Q: Which surface of the target does this nanobody cover? The target is a biotin/lipoyl attachment domain-containing protein from Bacillota, possibly just one domain of it.

Target sequence: MAGDAVTAPMPGNILKVNVTAGQAVKEGDVLVVLEAMKMENEILAPKACTVKQVLVSKGSTVDTGATLVVLG

Starting nanobody: QVQLVESGGGLVQPGGSLRLSCAASGSFDSIQSMGWYRQAPGEQRESVASMNSRGRANYADSVKGRFTISRDNAKNTVALQMNSLKPEDTAVYYCHAMVWARGRYDLYWGQGTQVTVSS

Here is the predicted structure of the unmutated complex.
């Protein structure tokens, strides 16, 4: 798989998925909102790129290191 | 690797103020967010405040209006101004950062600084 895997930096629940496969994003666009430790954490695009895969949905529970989105 | 160093904790009377500071150093491409968690004895660690690289701040309901988070992205520092402190704010405060490096996000924590609010 050619691309960067955006992983969960902490365990939590997915509150929102703001992107779909094939979508172009810019640095700072919100990819996923993760609830952890009673607070929403916006997981941002680290650079301008295209979303290759979305591996989570609203309501998913993830552990540290779980892949959320693959970027191209 | 990334290292986080906190400062500014201490003992203060109810109603008082403290300012916490944290600096990030090390090897990374960018810091996506910086913030503060706290943990009181026997309690689970809880989020206090965070700020992403674009300046969006989030606060726990229990500190809104009393605490203000700020970042200096050029210096990779985050600060927490804590006003109107209450005994229930007593905890160890941990700096944290979500860091992008080598195609992944990782979360880093500082060693913690004690804040005690007591008569």
């Amino acid at each position: 798989m050619a691309g960067d895997a955006v992983t969960a930096p902490m365990p939590g629940n997915i509150l929102k998925v703001n992107v779909t496969a094939g979508q172009a994003v810019k640095e700072g666009d919100v990819l996923v909102v993760l609830e952890a430790m009673k607070m929403e954490n916006e997981i941002l695009a680290p650079k301008a790129c295209t979303v290759k895969q979305v591996l989570v949905s609203k309501g998913s529970t993830v552990d540290t290191g779980a892949t959320l989105v693959v970027l191209g | 690797q990334v290292q986080l160093v906190e400062s500014g904790g201490g003992l203060v009377q109810p109603g008082g103020s403290l300012r916490l500071s944290c600096a990030a150093s090390g090897s990374f491409d960018s810091i996506q967010s910086m913030g503060w968690y706290r943990q009181a004895p026997g309690e689970q660690r809880e989020s206090v405040a965070s700020m992403n690289s674009r300046g969006r701040a989030n606060y726990a309901d229990s500190v809104k209006g009393r605490f203000t988070i700020s970042r200096d992205n050029a210096k990779n520092t985050v600060a927490l101004q804590m006003n109107s402190l209450k005994p229930e704010d007593t905890a160890v405060y941990y700096c944290h950062a979500m860091v992008w490096a080598r195609g992944r996000y990782d979360l880093y924590w500082g060693q913690g600084t004690q804040v005690t609010v007591s008569s």

A: It covers several strands and their adjoining loops, including the target's Pro9, Met10, Met37, Met39 and Glu42 to Leu44. Numbering is sequential along each chain, not an antibody scheme. Every structure and binding effect here is computed rather than measured. Each mutant is compared with the baseline, the best design so far.

Q: Take threonine in place of Tyr105, a CDR3 residue that rests on the target's Val6 and Ile43 and hydrogen-bonds to its Leu44 backbone. Tighter or looser binding?

A: Neither, really, by prediction, so the baseline stays. Thr105 makes a backbone hydrogen bond to target Thr7, which may offset the lost tyrosine contacts.

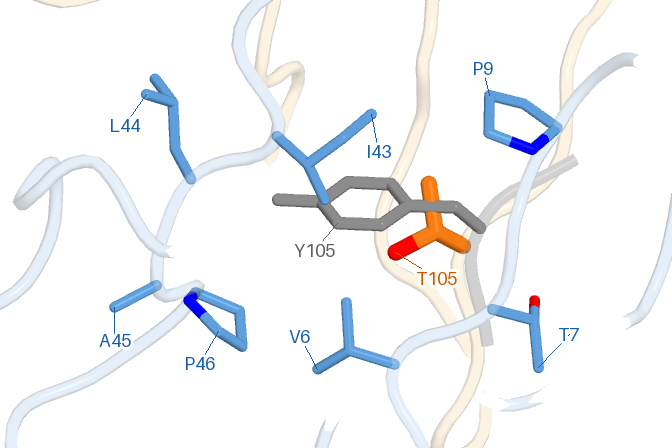
Threonine in place of Tyr105 near target Val6, Thr7 and Ile43, with the old side chain gray, the new one orange and target residues blue. Each close-up shows one of several predicted models, with close polar atoms joined by dashes; the text follows the consensus of the predictions, so the two can differ.

Q: In CDR2, Tyr59 only grazes target Met39. Would a mutant with threonine there bind more weakly than the baseline, or more strongly?

A: Probably neither; the predictions are roughly equal, and the mutation is not kept. Thr59 has no lasting contact, and there was apparently little to lose.

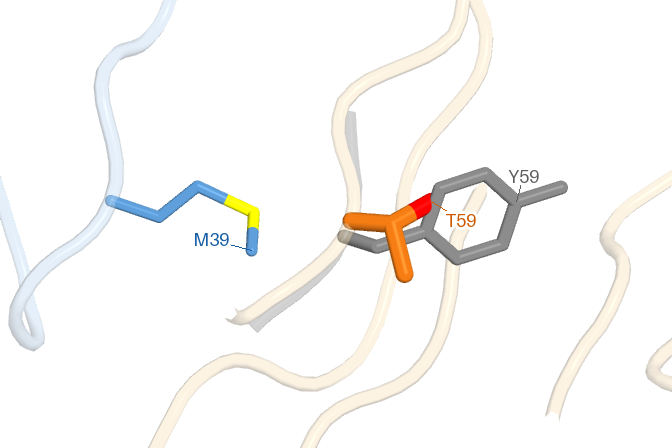
Threonine in place of Tyr59, with target Met39.

Q: Consider tyrosine in place of Met98 with alanine in place of Leu107, both in CDR3. Met98 lies against target Pro9 and Ile43, Leu107 against Pro9 and Met10. Does this damage binding?

A: It doesn't; predicted binding improves greatly, and this becomes the baseline. Tyr98 keeps the methionine's partners and adds packing and a hydrogen bond at target Thr7, bonding to its backbone. Ala107 retains target Pro9. The binder's His96 now meets target Met10, while its Gly103 and Tyr105 pair backbone to backbone with target Ala5. The two mutations may together let CDR3 settle along that strand, though their shares cannot be separated.

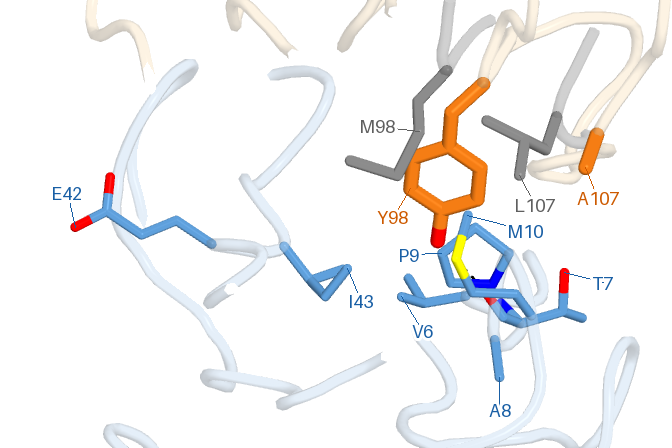
Tyrosine in place of Met98 and alanine in place of Leu107, with target Thr7, Pro9, Met10 and Ile43.

Q: Trp100, in CDR3, leans on target Asp4 and Pro46. Tighter or looser with tyrosine in its place?

A: Looser, by prediction. Tyr100 keeps target Pro46 and hydrogen-bonds to Asp4 and Lys47, and binder Arg56 gains a salt bridge to target Glu40. But both backbone bonds to target Ala5 disappear, suggesting that this pairing is worth more than the new polar contacts.

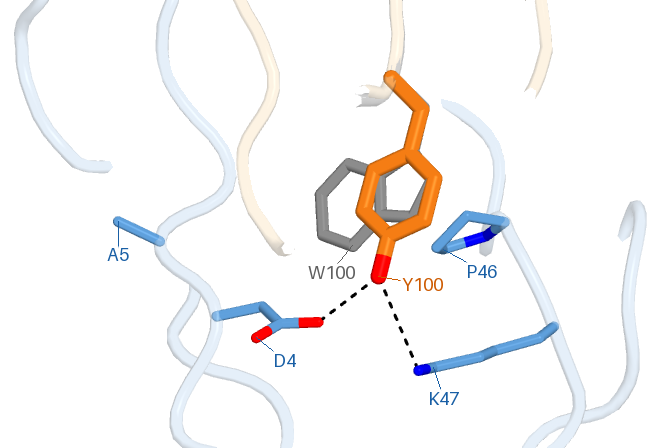
Tyrosine in place of Trp100, with target Asp4, Ala5, Pro46 and Lys47.

Q: What about lysine in place of Asn52 with threonine in place of Tyr59? These CDR2 residues only brush the target, Asn52 at Glu42 and Leu44, Tyr59 at Met39. Weaker or stronger?

A: Stronger, most likely, in the model, and both mutations carry forward. Lys52 lies along target Glu42 and Leu44 and hydrogen-bonds to the Glu42 backbone; Thr59 stays marginal. Binder Gln32 moves its hydrogen bond from the target's Glu42 backbone to that of Leu44. Binder Glu46 gains a salt bridge to target Lys38, while binder Arg56 loses one to target Glu42. The lysine's longer reach is the likelier cause, since Thr59 alone changed little earlier.

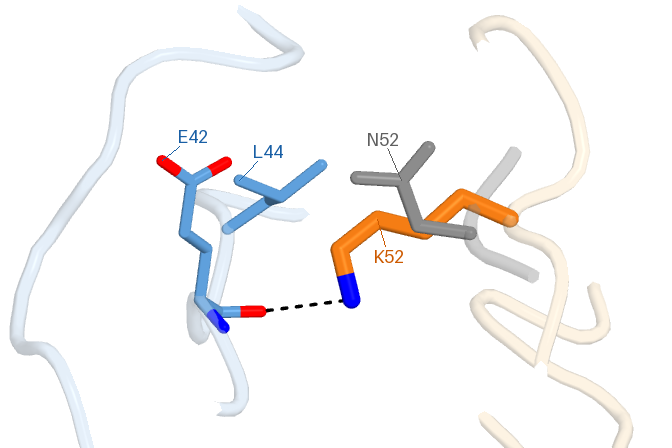
Lysine in place of Asn52, with target Glu42 and Leu44.

Q: Tyr98 bonds to the target's Thr7 backbone and contacts its Pro9 and Ile43; Ala107 also touches that proline. Does methionine in place of Tyr98 with phenylalanine in place of Ala107 hurt binding?

A: It does; predicted binding suffers badly, and no reliable binding arrangement emerges. Methionine lacks the tyrosine's hydroxyl, and phenylalanine may crowd the proline. Either could be responsible.

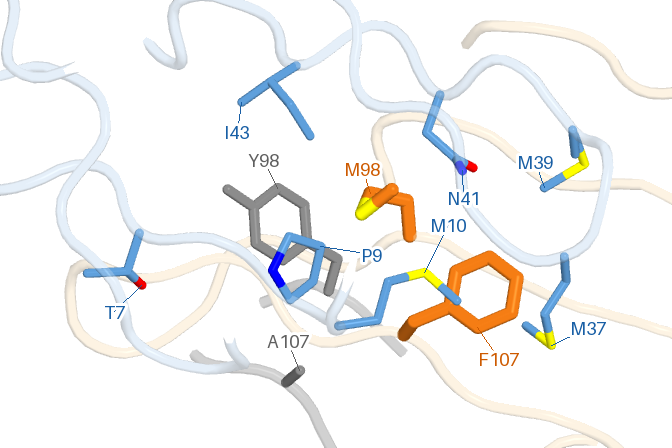
Methionine in place of Tyr98 and phenylalanine in place of Ala107, with target Thr7, Pro9, Met10 and Ile43.

Q: Lys52 holds target Glu42 and Leu44, and Gly103, in CDR3, pairs with the target's Ala5 backbone. Tighter or looser with phenylalanine in place of Lys52 and leucine in place of Gly103?

A: Far looser, as computed, with no trustworthy structure to inspect. Phenylalanine's side chain cannot donate a hydrogen bond as lysine's can, but the leucine might also disturb the loop.

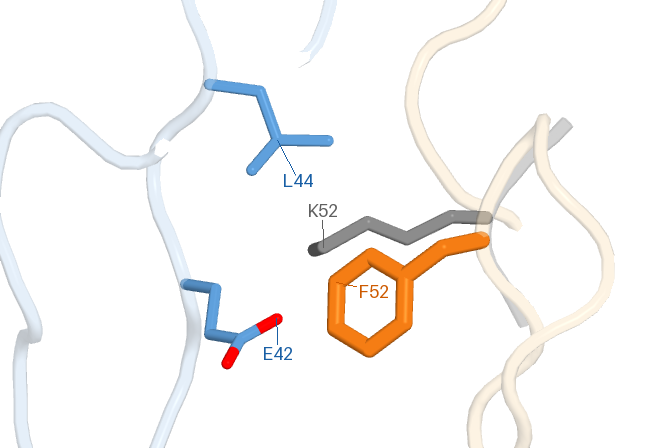
Phenylalanine in place of Lys52, with target Glu42 and Leu44.

Q: Would valine in place of Ala107, against target Pro9, make binding weaker or stronger on its own?

A: Much weaker, most likely: the model cannot place the nanobody with confidence. Valine adds just two methyl groups, so in this baseline there seems to be little room for a branched side chain beside the proline.

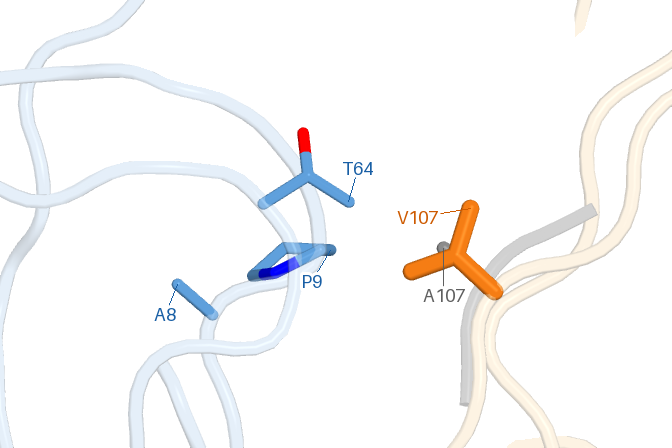
Valine in place of Ala107, with target Ala8, Pro9 and Thr64.

Q: Tyr105 now contacts target Val6 and Pro46 and hydrogen-bonds with Ala5, Thr7 and Leu44. Does threonine in place of Tyr105 damage binding in this baseline?

A: It doesn't; modelled binding improves by a wide margin, giving a new baseline. Thr105 keeps the backbone bonds to target Ala5 and Thr7 and adds hydrogen bonds to both the backbone and side chain of Thr7. Binder His96 gains target Pro9, and binder Gln32 trades target Leu44 for Pro46. This same mutation was neutral at the start. Plausibly the short hydroxyl side chain pays off only once CDR3 lies along the strand.

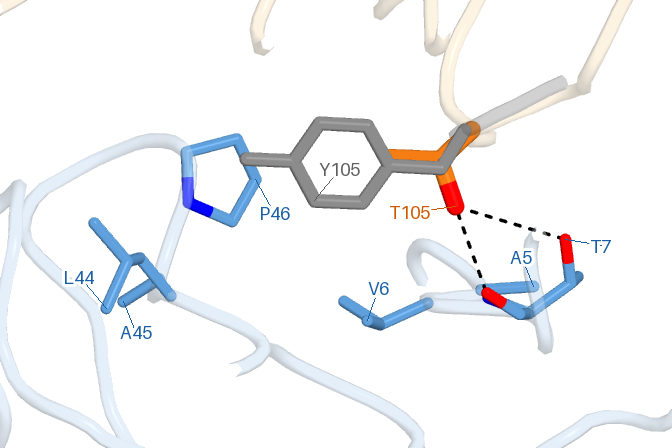
Threonine in place of Tyr105, with target Ala5, Val6, Thr7, Leu44 and Pro46.

Q: Tighter or looser with isoleucine in place of Trp100, which still rests on target Asp4 and Pro46?

A: Much looser, by prediction, and without a dependable structure. Isoleucine is hydrophobic too, but probably cannot span those residues as the broad indole ring does.

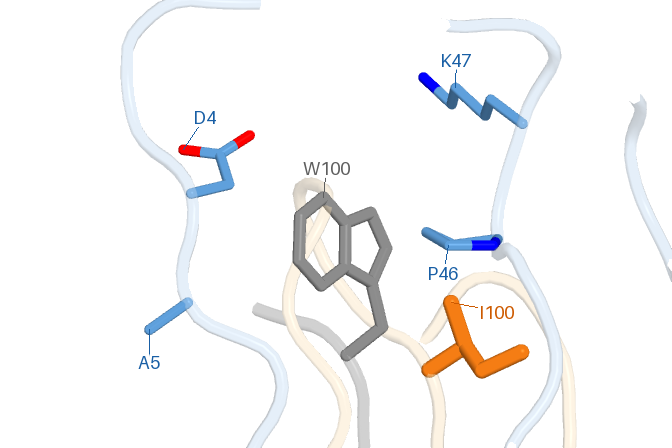
Isoleucine in place of Trp100, with target Asp4 and Pro46.

Q: Take leucine in place of Tyr98 with lysine in place of Gly103. The tyrosine engages target Thr7, Pro9 and Ile43, the glycine target Ala5. Weaker or stronger?

A: Weaker is the expectation. Leu98 retains only target Pro9, while Lys103 keeps the Ala5 pairing and adds contact with target Asp4. The losses at position 98 look like the cause, though that mutation is not isolated.

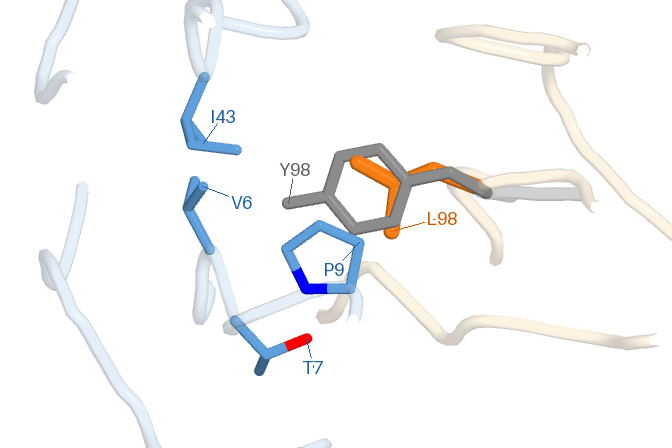
Leucine in place of Tyr98, with target Thr7, Pro9 and Ile43.

Q: Trp100 covers target Asp4 and Pro46, and Ala107 meets target Pro9. Is binding harmed by tyrosine in place of Trp100 with leucine in place of Ala107?

A: It is; predicted binding suffers severely, leaving no convincing complex. That fits the earlier setbacks with Tyr100 and Val107. Leucine was accommodated at 107 in the starting design, so any size limit probably depends on its neighbours.

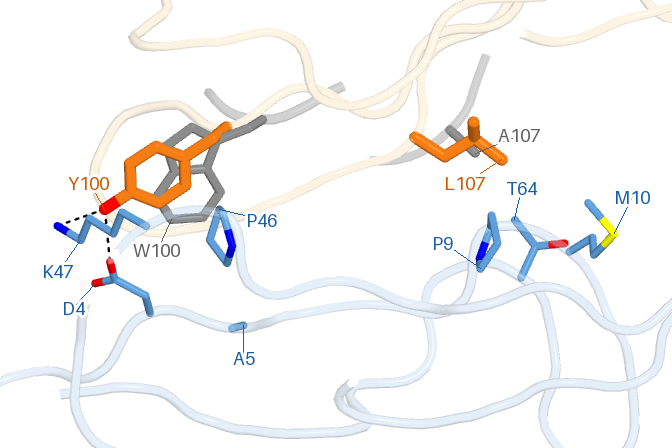
Tyrosine in place of Trp100 and leucine in place of Ala107, with target Asp4, Pro9, Met10 and Pro46.

Q: Tyr98 and Thr105 both hydrogen-bond to target Thr7. Tighter or looser with methionine in place of Tyr98 and tyrosine in place of Thr105, their original residues?

A: Far looser in the model, which finds no secure placement. Both side-chain grips on that threonine are presumably lost, and Ala107 does not appear to compensate.

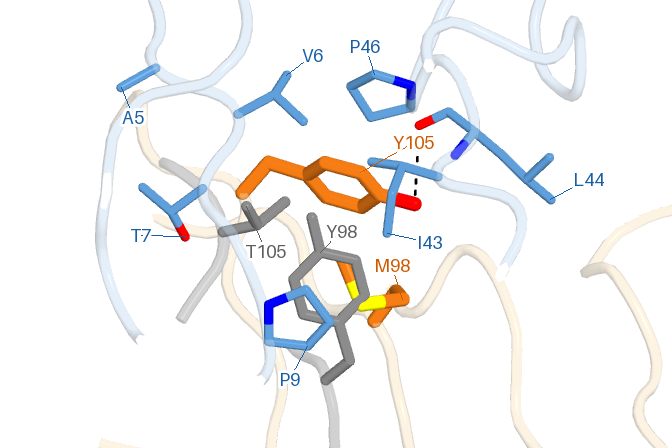
Tyrosine in place of Thr105 and methionine in place of Tyr98, with target Ala5, Thr7, Pro9 and Ile43.

Q: In CDR3, Arg104 lies against target Ala5, and Asp106 skims target Thr7. Would methionine in place of Arg104 with glycine in place of Asp106 weaken or strengthen binding?

A: Weaken it greatly, the prediction says. Met104 only grazes target Thr7, Gly106 only grazes target Pro9, and binder Lys52 loses its bond to target Glu42. Losing the Ala5 contact may matter, or glycine may make the loop too flexible.

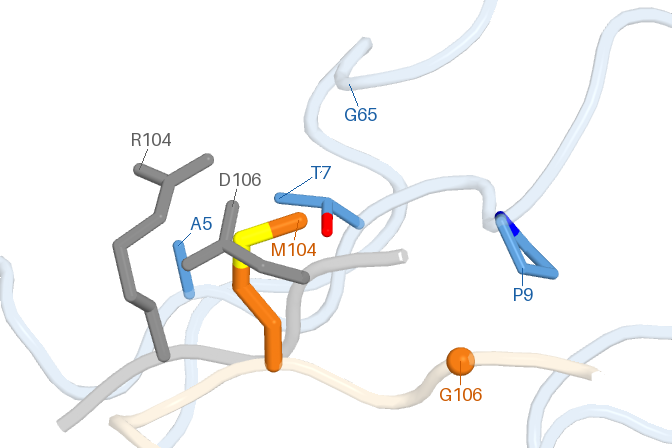
Methionine in place of Arg104 and glycine in place of Asp106, with target Ala5, Thr7 and Pro9.

Q: Does valine in place of both Trp100, at target Asp4 and Pro46, and Ala107, at target Pro9, damage binding?

A: It does; computed binding falls sharply, and the structure is too uncertain to read. Val107 was already costly alone, and Val100 probably shares isoleucine's shortcoming.

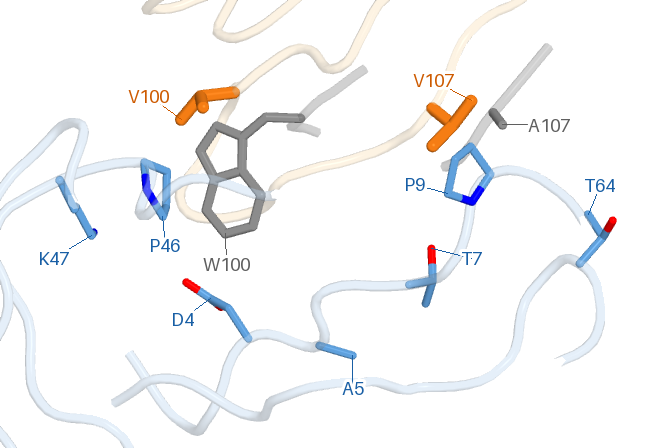
Valine in place of both Trp100 and Ala107, with target Asp4, Pro9 and Pro46.

Q: Thr59 hardly reaches target Met39, whereas His96, in CDR3, contacts target Pro9 and Met10 and bonds to the proline's backbone. Tighter or looser with tryptophan in place of Thr59 and valine in place of His96?

A: Much looser, as predicted. Trp59 stays peripheral, and Val96 has no stable contact. The binder's Lys52, Asn58 and Thr105 also lose hydrogen bonds to target Glu42, Glu40 and Thr7, respectively. Losing the histidine seems the likelier cause, though the bulky tryptophan may contribute.

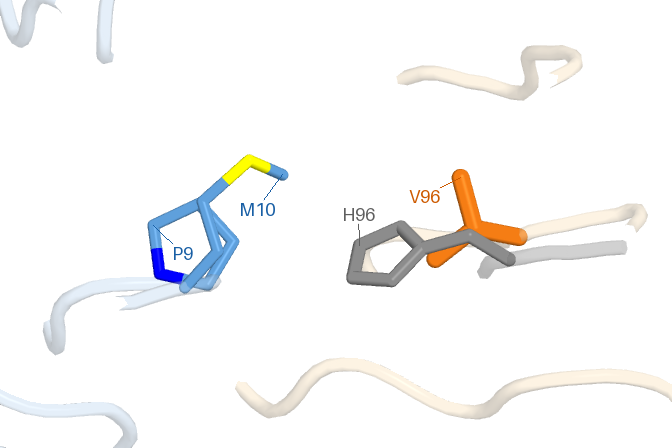
Valine in place of His96, with target Pro9 and Met10.

Q: Gln32, in CDR1, touches target Pro46. Asn58, in CDR2, contacts target Met39 and bonds to the Glu40 backbone. Weaker or stronger with threonine in place of Gln32 and serine in place of Asn58?

A: Far weaker, most likely, going by the model. Thr32 keeps its proline contact, but Ser58 loses the hydrogen bond and scarcely reaches the methionine. Binder Lys52 also loses its bond to target Glu42, and binder His96 its packing against target Pro9. Serine may be too short, although the two effects are not separated.

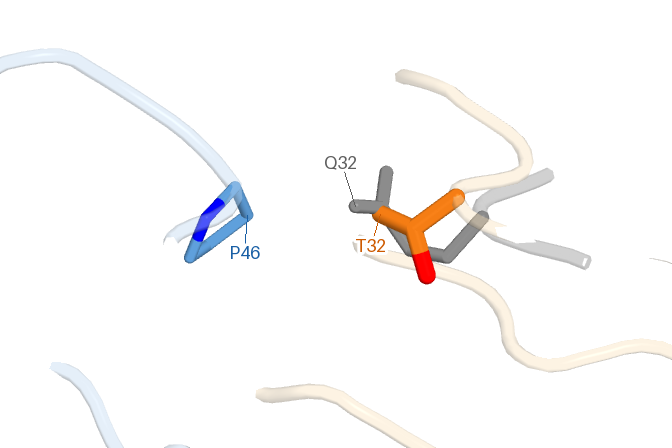
Threonine in place of Gln32, with target Pro46.

Q: Does aspartate in place of Gly103, the backbone partner of target Ala5, damage binding?

A: It doesn't; predicted binding is stable, and the baseline keeps glycine. Asp103 makes the same backbone bond, which probably explains why the side chain matters little.

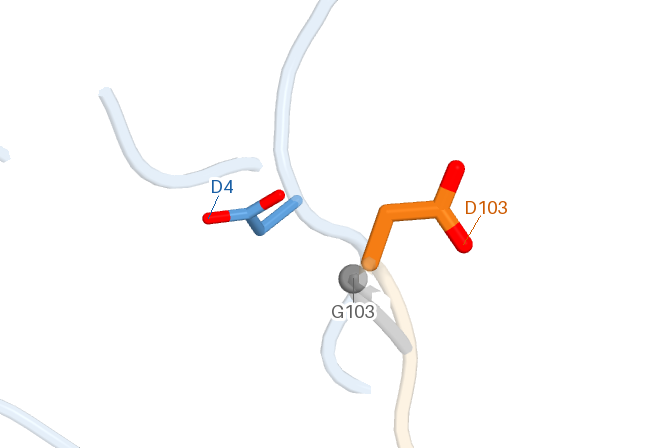
Aspartate in place of Gly103, with target Asp4.

Q: Tyr98 engages target Thr7, Pro9 and Ile43, and Arg104 touches target Ala5. Tighter or looser with leucine in place of Tyr98 and valine in place of Arg104?

A: Far looser, by prediction, with no credible arrangement of the complex. The other Leu98 mutant suffered less, hinting that Arg104 contributes too, although that mutant also carried Lys103.

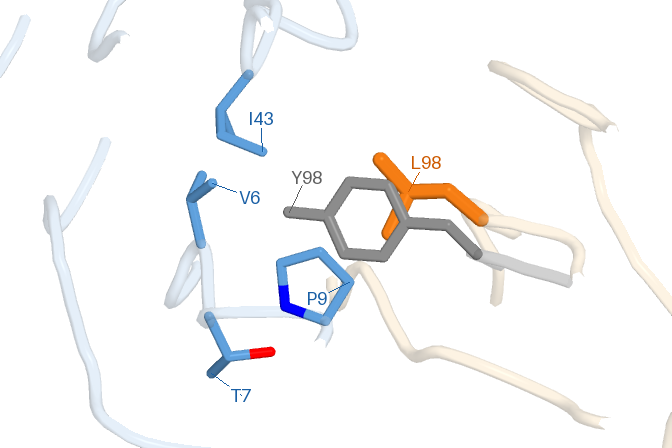
Leucine in place of Tyr98, with target Val6, Thr7, Pro9 and Ile43.

Q: Which design comes out best overall?

A: The one with lysine in place of Asn52, threonine in place of Tyr59, tyrosine in place of Met98, threonine in place of Tyr105 and alanine in place of Leu107. It is predicted to bind far better than the start, with a confidently modelled interface.

Its sequence: QVQLVESGGGLVQPGGSLRLSCAASGSFDSIQSMGWYRQAPGEQRESVASMKSRGRANTADSVKGRFTISRDNAKNTVALQMNSLKPEDTAVYYCHAYVWARGRTDAYWGQGTQVTVSS

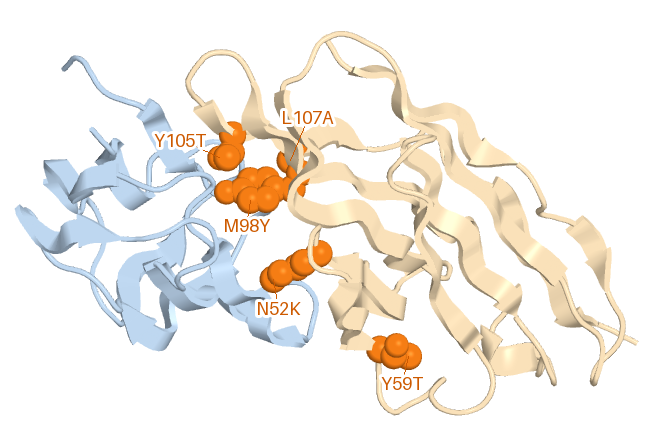
The whole final complex, with the target pale blue, the binder pale orange and side chains that differ from the start as orange spheres.

Q: So what does this target want from a binder?

A: The predictions favor a CDR3 lying along target Ala5 to Met10, held by backbone pairing and well-placed hydroxyls. On the binder, that means tyrosine at 98 and threonine at 105 for target Thr7, histidine at 96 and a small alanine at 107 around target Pro9, and a broad tryptophan at 100 across target Asp4 and Pro46. Single mutations support the choices at 100, 105 and 107; the others rest on paired changes.

They also favor keeping the binder's Arg104 and Asp106, with a long lysine at 52 and asparagine at 58 to reach the target backbone at Glu42 and Glu40. Framework residues Tyr37, Arg45, Glu46, Ser47 and Trp109 cover target Met37 to Met39, though no mutant tests them. Position 59 accepts tyrosine or threonine, and 103 glycine or aspartate.

The predictions argue against enlarging Ala107, shrinking Trp100, replacing Tyr98 with methionine or leucine, or trading backbone pairing for scattered polar contacts. They also favor revisiting neutral mutations, since Thr105 helps only after other positions have changed.